User: The target is a bacterial kinase, or possibly one domain of it. What site does the minibinder cover?

Target sequence: MAGQLVIFVGLQAAGKSSFFRERFASTHAHVSKDLMPRAARDKESRQLAQIEQALLIGQPVVVDNTNPRAADRAPLIELARRYEARVVGYFFEPGIQDSLRRNAAREPQVPKVAIFTTAKKLQPPSFEEGFDEIHDVRLAEGGGFSVAQRAR

Starting binder: NAEIERELQELIEIVVEMARENGFRLTRRQLAFLRREFRRQFRRGGDRYEIAERLYEYLARNQ

Predicted complex (target, then binder):
Amino acid sequence: MAGQLVIFVGLQAAGKSSFFRERFASTHAHVSKDLMPRAARDKESRQLAQIEQALLIGQPVVVDNTNPRAADRAPLIELARRYEARVVGYFFEPGIQDSLRRNAAREPQVPKVAIFTTAKKLQPPSFEEGFDEIHDVRLAEGGGFSVAQRAR
Amino acid sequence: NAEIERELQELIEIVVEMARENGFRLTRRQLAFLRREFRRQFRRGGDRYEIAERLYEYLARNQ
């Protein structure tokens, strides 16, 4: 069974978890730091173990975090390559004001500083990192998603 | 140490950007206040983003 590692890239409150529920929840394992207790330590190591277990058994998996820099994504891509899994990226179009608005309307909220920090760090994914596919996602005001596969 | 000072500088730059997005600029005295308070509060522990958020809100209220 060929595995698949899907990596989301985007700001907090960019619609990532809603997109997962709509497009992936019936077929993919869900890995997210938001699913761990707030006080949990070693979240990075725990996530890598969850991802590796899914890849080992050929279960497709979504990494639903901000994943802002190429350096943050590199260990995930390396892990997928070790298991010969396909690597697919979804880039959620950054909009600071949209993320601030959505964050203010939800629970739990993150500090605004976190959203601005992620925006400053954000490096759009590129094929040079080792993605097999990259998709660009926009969240419409009506709640739908527009998805376009990026040309190489 | 050098890592703490780099992290502090990054957070100051974030707060400056937040202020600009909210229509105001921080003065030299306010920047010095931020640096002093970041050093003091980082030493005491706590979530650095929450510290930065509180300090930003304090400065924003006093515009």
């Amino acid at each position: 069974m060929a595995g698949q590692l899907v990596i989301f890239v985007g700001l907090q409150a960019a619609g990532k978890s809603s997109f997962f529920r709509e497009r992936f929840a019936s077929t993919h394992a869900h890995v997210s730091k938001d699913l761990m207790p707030r006080a949990a330590r070693d979240k990075e190591s725990r996530q890598l173990a969850q991802i590796e277990q899914a890849l080992l058994i050929g279960q497709p998996v979504v990494v639903d975090n901000t994943n802002p820099r190429a350096a943050d994504r590199a260990p995930l891509i390396e892990l997928a390559r070790r298991y010969e899994a396909r690597v697919v990226g979804y880039f959620f179009e950054p909009g600071i004001q949209d993320s601030l608005r959505r964050n203010a309307a939800r629970e739990p909220q993150v500090p605004k500083v976190a959203i601005f920090t992620t925006a400053k760090k954000l490096q759009p994914p590129s094929f040079e990192e080792g993605f097999d596919e990259i998709h660009d996602v926009r969240l419409a005001e009506g709640g739908g998603f527009s998805v376009a596969q990026r040309a190489r | 140490n050098a890592e703490i000072e780099r992290e502090l500088q990054e957070l100051i730059e974030i707060v400056v950007e937040m202020a600009r997005e909210n229509g105001f600029r921080l003065t030299r005295r306010q920047l010095a206040f931020l640096r002093r308070e970041f050093r003091r509060q980082f030493r005491r522990g706590g979530d650095r983003y929450e510290i930065a958020e509180r300090l930003y809100e304090y400065l924003a209220r006093n515009q």

Model: The site is mostly helical. The target's Pro111, in a loop, leads into Lys112, Val113, Ala114, Phe116, Thr117, Lys120 and Lys121, making a hydrophobic patch edged by positive charge. The binder faces it with helices 1 and 3. Every structure here is computed, and every verdict on binding comes from a prediction about the interface, not a measurement.

User: Each trial edits the template, the best binder so far. What does Ile14→Met/Met18→Ile do?

Model: It is expected to reduce affinity sharply. In helix 1, Ile14 rests on the target's Val113, Phe116, Thr117 and Lys120, and Met18 on Lys112, Val113 and Phe116. The variant cannot be placed reliably. Both residues stay hydrophobic, so shape probably matters.

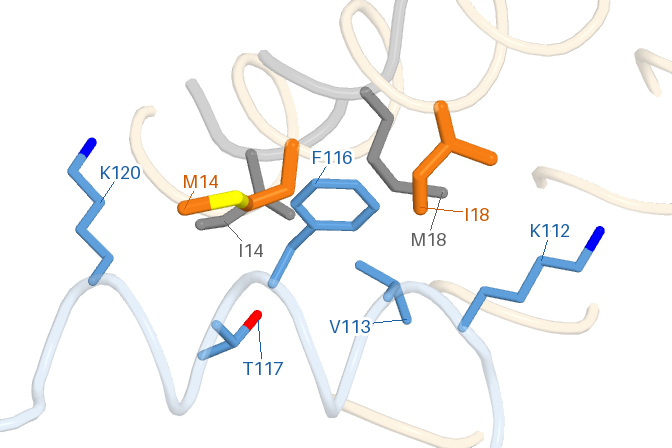
Ile14→Met/Met18→Ile near Val113 and Phe116, with old side chains gray, new ones orange and target residues blue. The close-ups each come from a single predicted structure, whose polar contacts are dashed; the text goes by what most predictions agree on, which may be fewer bonds.

User: And Tyr49→Phe, in helix 3?

Model: Predicted binding is about the same, so the template stays. Either ring lies against the target's Pro111, Val113, Ala114 and Thr117, suggesting the hydroxyl adds little. The binder's Arg48 also comes near the like-charged target Lys121.

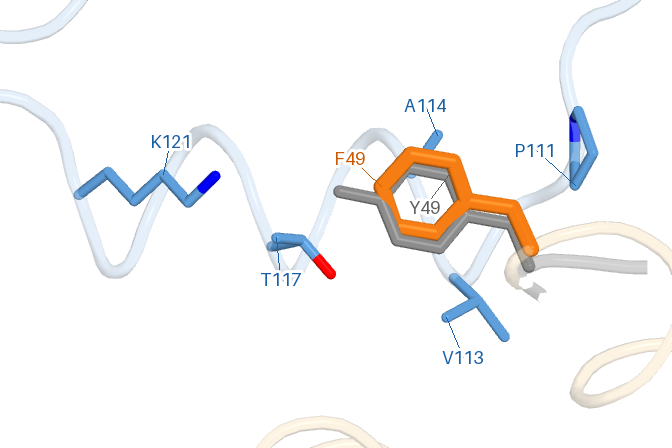
Tyr49→Phe beside the target's Pro111, Val113, Ala114 and Thr117.

User: What about Glu57→Leu?

Model: That is expected to hurt. Glu57, in helix 3, forms a salt bridge with the target's Lys112. Leucine has no charge to offer, which may explain why the variant's position is uncertain.

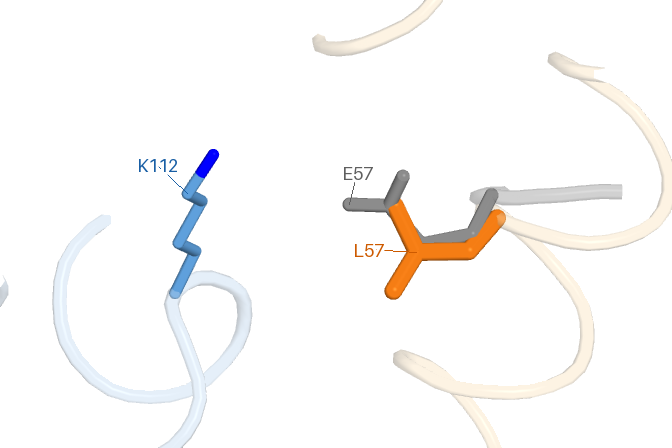
Glu57→Leu beside the target's Lys112.

User: How does Glu53→Tyr/Glu57→Val fare?

Model: This is expected to be a much weaker binder. Glu53, also in helix 3, touches the target's Pro111, Lys112 and Val113 and hydrogen-bonds to the backbone of the latter two. No dependable pose emerges, plausibly because both acids facing Lys112 are gone.

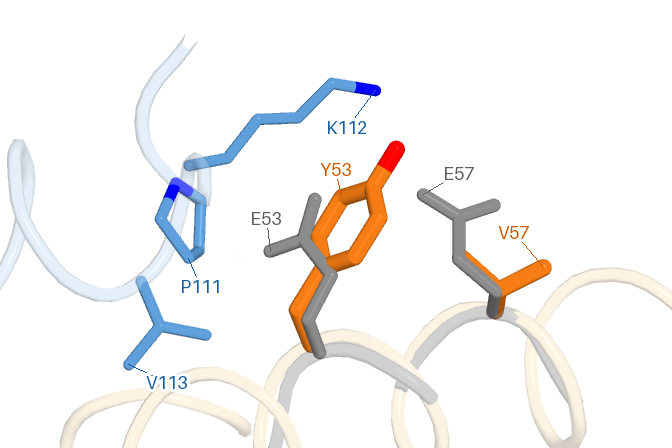
Glu53→Tyr/Glu57→Val laid onto the template's pose, near Pro111, Lys112 and Val113.

User: And Glu53→Asp?

Model: It is predicted to strengthen binding, and Asp53 enters the template. The packing and backbone hydrogen bonds are unchanged, so they don't explain the gain. Aspartate often caps the exposed NH groups where a helix begins, and may do so here with less flexibility to lose.

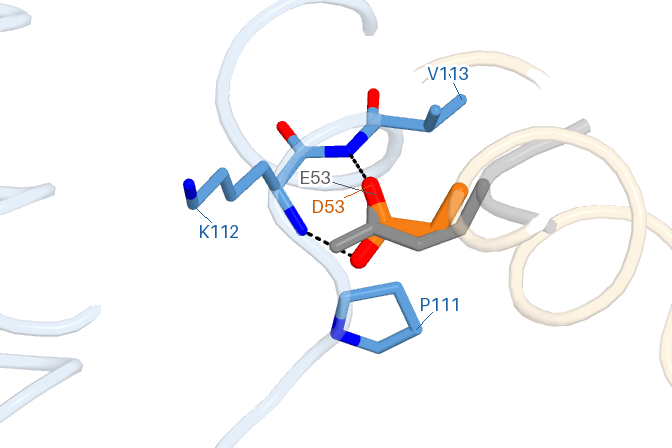
Glu53→Asp beside the target's Pro111, Lys112 and Val113.

User: What happens with Glu13→Tyr/Met18→Val?

Model: The pair is predicted to weaken binding greatly, leaving no trustworthy pose. Tyrosine cannot replace the salt bridge from Glu13, in helix 1, to the target's Lys120. Valine may also be too short to fill Met18's place against Lys112, Val113 and Phe116.

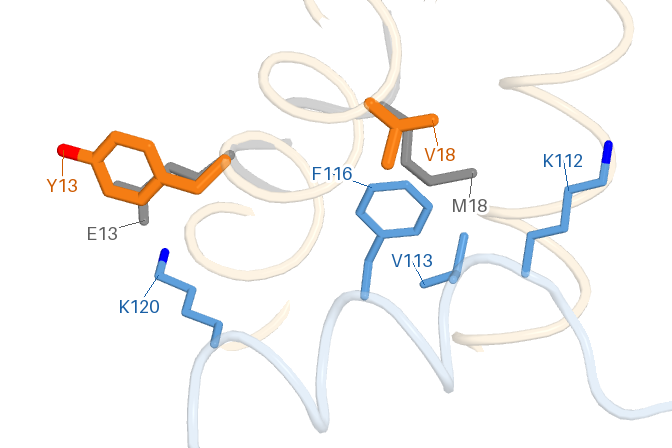
Glu13→Tyr/Met18→Val laid onto the template's pose, near Lys112, Val113, Phe116 and Lys120.

User: What about Ile14→Val/Glu21→Phe?

Model: Together they are expected to enhance affinity, and both carry forward. Ile14 touches the target's Val113, Phe116 and Lys120, whereas the smaller Val14 touches Phe116 and Thr117. Farther along helix 1, Glu21 meets only Phe116, while Phe21 also reaches Ile96, Gln97 and Leu100. That wider, largely hydrophobic contact is a plausible cause, though the edits' shares are unknown.

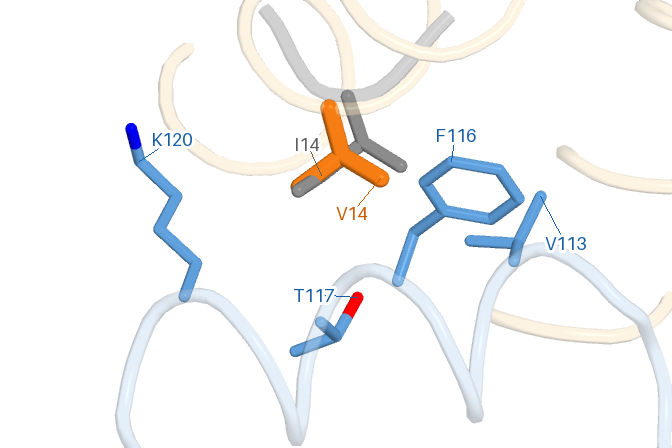
Ile14→Val beside the target's Val113, Phe116, Thr117 and Lys120.

User: And Phe21→Leu/Asp53→Lys?

Model: A far weaker binder is expected, with no clear placement. Leucine may cover less of the surface that Phe21 spans. Lysine cannot accept Asp53's hydrogen bonds from the target backbone, and it puts positive charge near Lys112.

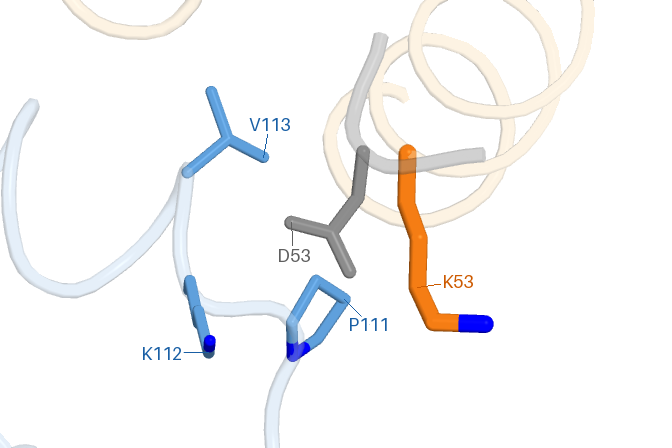
Asp53→Lys beside the target's Pro111, Lys112 and Val113.

User: What does Tyr49→Phe/Glu50→Asp do?

Model: It leaves predicted affinity essentially unchanged and is not kept. Phe49 retains the tyrosine's contacts with the target's Pro111, Ala114 and Thr117, adding Val113. Next to it, either acid at position 50 only grazes Pro111.

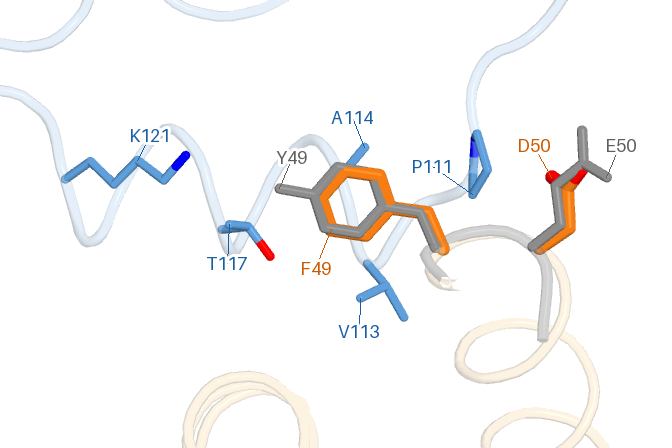
Tyr49→Phe/Glu50→Asp near the target's Pro111, Val113, Ala114 and Thr117.

User: How about Val14→Tyr/Met18→Asp?

Model: These edits are expected to hurt badly, and the model finds no convincing pose. Tyrosine may crowd Val14's space against the target's Phe116 and Thr117. Aspartate would put a charge where Met18 covers the nonpolar Val113 and Phe116.

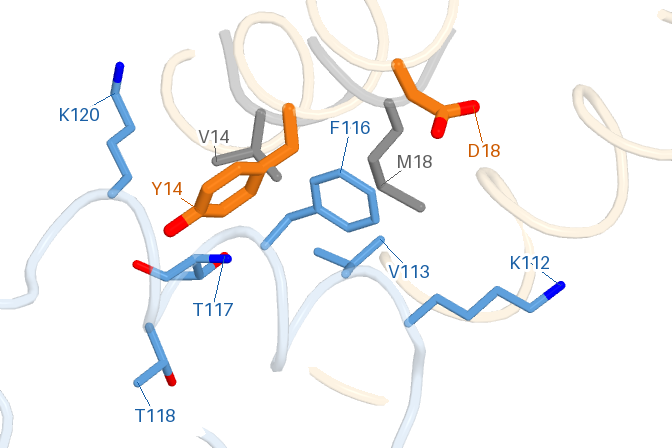
Val14→Tyr/Met18→Asp laid onto the template's pose, near Val113, Phe116 and Thr117.

User: And Phe21→Met?

Model: Methionine is predicted to weaken binding. It keeps the target's Phe116 but loses Ile96, Gln97 and Leu100. Being hydrophobic is apparently not enough here, and the broad ring seems to be what bridges these surfaces.

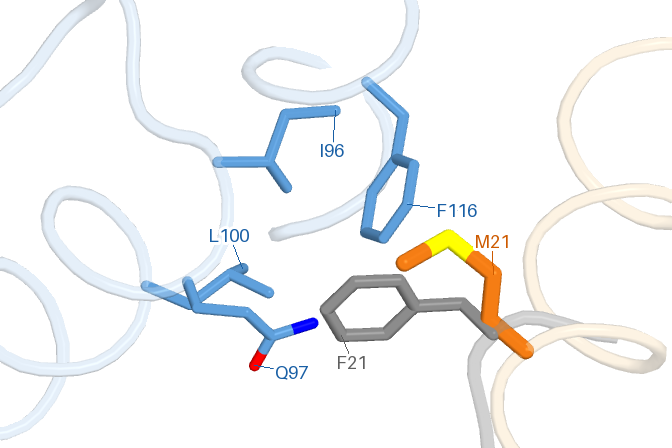
Phe21→Met near the target's Ile96, Gln97, Leu100 and Phe116.

User: What does Tyr49→Phe do alone on this template?

Model: Little change in affinity is expected, and Tyr49 stays. The ring adds the target's Val113 to Pro111, Ala114 and Thr117, so an extra contact need not bring a predicted gain.

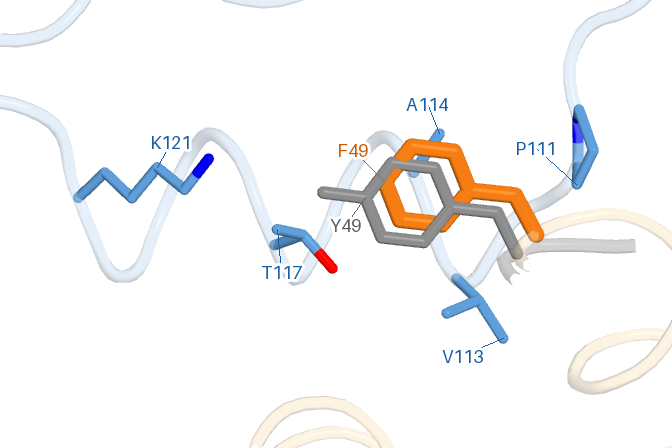
Tyr49→Phe near the target's Pro111, Val113, Ala114 and Thr117.

User: What about Asp53→Ile/Glu57→Asp?

Model: That is expected to reduce affinity steeply, and the binding geometry becomes uncertain. Isoleucine's side chain cannot hydrogen-bond to the backbone of the target's Lys112 and Val113. Asp57 keeps its charge but might fall short of Lys112.

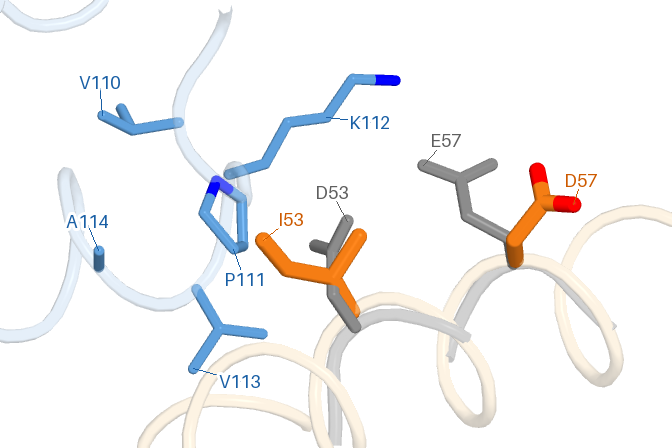
Asp53→Ile/Glu57→Asp laid onto the template's pose, near Pro111, Lys112 and Val113.

User: And Val14→Gln/Glu17→Gln?

Model: Binding is predicted to weaken severely, with no credible pose. Gln14 brings a polar group to valine's spot on the target's Phe116 and Thr117. Gln17, a turn along helix 1, lacks the charge for the template's salt bridge from Glu17 to Lys120. Either could be responsible.

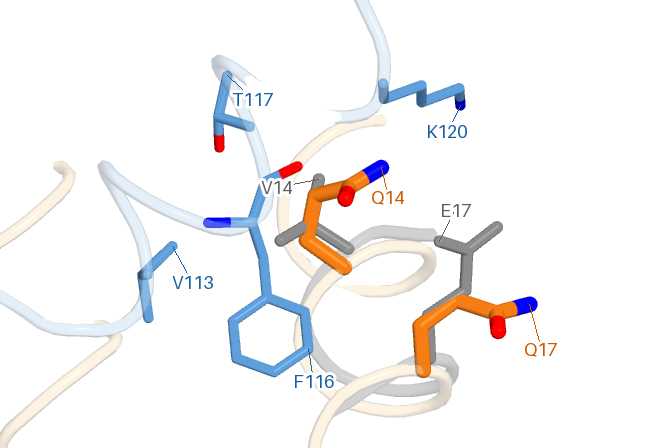
Val14→Gln/Glu17→Gln near the target's Phe116, Thr117 and Lys120.

User: How does Leu8→Thr/Ile12→Ala fare?

Model: It is expected to be a stronger binder and becomes the template. Neither helix 1 position touches the target consistently, before or after, so contacts offer no explanation. Smaller side chains might alter how the binder's helices settle together.

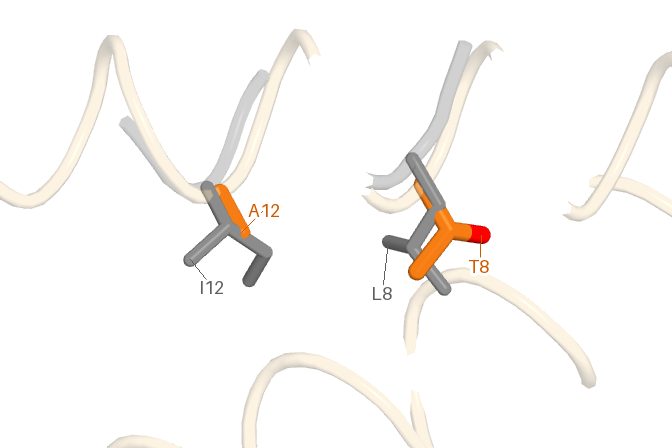
Leu8→Thr/Ile12→Ala, with no target residue close enough to draw.

User: What about Met18→Ile alone?

Model: The edit is expected to reduce affinity. Ile18 still meets the target's Lys112, Val113 and Phe116, but the binder's Asp53 stops packing against Lys112. A branched side chain may fit less well than flexible methionine and nudge the neighboring contacts.

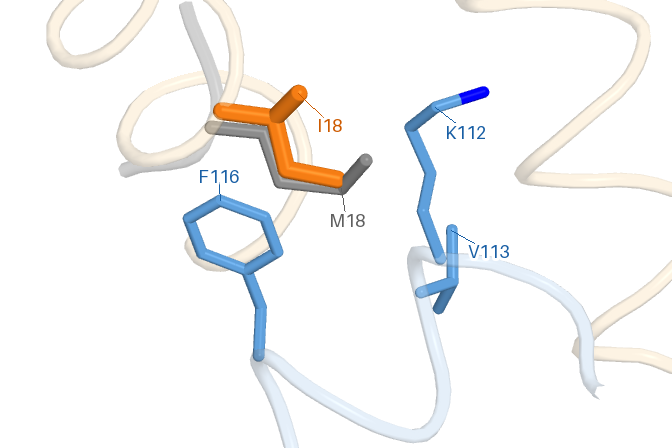
Met18→Ile beside the target's Lys112, Val113 and Phe116.

User: And Asn1→Asp?

Model: No real difference in binding is predicted, and it is not adopted. Neither version of this terminal loop residue holds a target contact. Elsewhere, the binder's Glu50 loses a salt bridge with the target's Arg38, apparently at little cost.

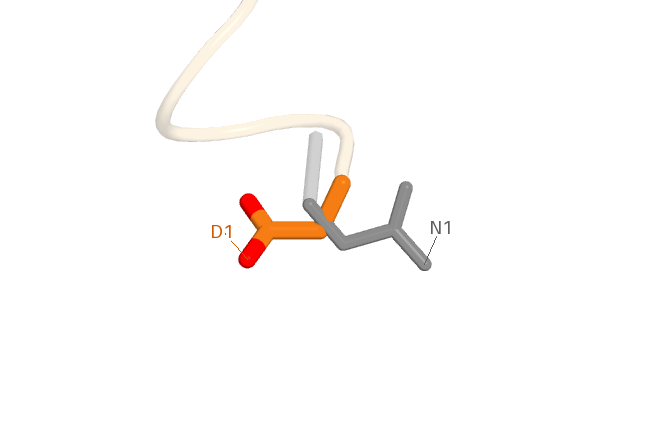
Asn1→Asp, with no target residue nearby to draw.

User: What does Tyr56→Phe do?

Model: It is expected neither to help nor to hurt, so Tyr56 remains. Neither ring at this helix 3 position makes lasting contact with the target, consistent with a dispensable hydroxyl.

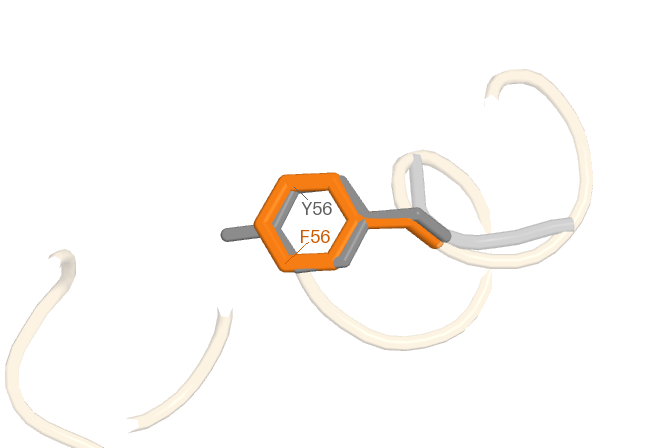
Tyr56→Phe, with no target residue within drawing range.

User: And Arg48→Lys/Tyr58→Lys?

Model: This pair is predicted to weaken binding and is dropped. Neither helix 3 position steadily engages the target in either design, leaving the cause unclear. Losing a ring might loosen the fold, or extra positive charge might disfavor this lysine-rich site.

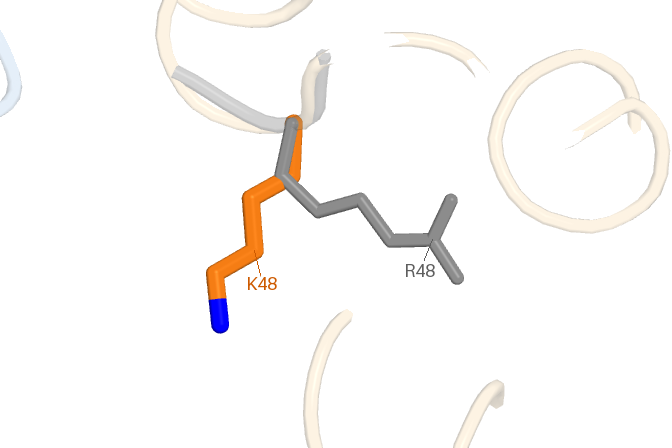
Arg48→Lys, with no target residue close enough to show.

User: Which design is best overall?

Model: It is the template carrying Leu8→Thr/Ile12→Ala/Ile14→Val/Glu21→Phe/Glu53→Asp. It is expected to be a much stronger binder than the start, and its interface is modelled with confidence.

Final binder: NAEIERETQELAEVVVEMARFNGFRLTRRQLAFLRREFRRQFRRGGDRYEIADRLYEYLARNQ

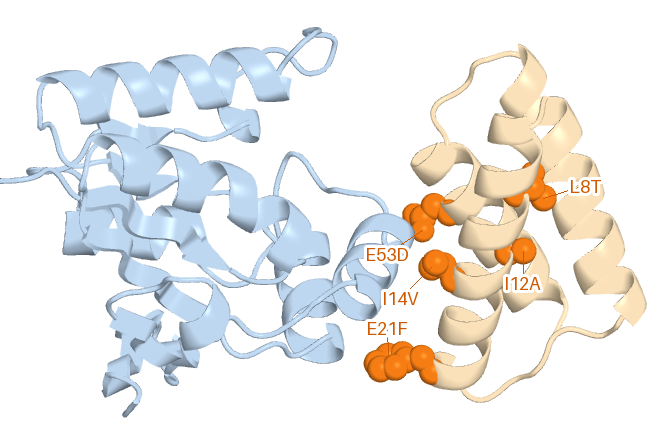
The final complex, with the target pale blue, the binder pale orange and side chains that differ from the start as orange spheres.

User: What does this target want from a binder?

Model: The predictions favor hydrophobic side chains of the right shape over the target's Val113 and Phe116. From helix 1, that means a compact residue such as valine at 14, methionine at 18, and phenylalanine at 21 reaching toward Ile96, Gln97 and Leu100. Helix 3 supplies Ala52 against Val113 and a ring at 49, either tyrosine or phenylalanine, against Pro111, Ala114 and Thr117.

Around that patch they favor acids: aspartate at 53 for the backbone of Lys112 and Val113, and glutamate at 57 for the Lys112 side chain. The best design also pairs Glu17 with Lys120 and, seemingly less critically, Glu50 with Arg38. Away from the interface, Thr8 and Ala12 are favored together.

They argue against isoleucine at 18, methionine at 21 and leucine at 57. Bulky or polar residues at 14, valine or aspartate at 18, and loss of the acid at 13, 17 or 53 also look risky, though that evidence comes only from paired edits.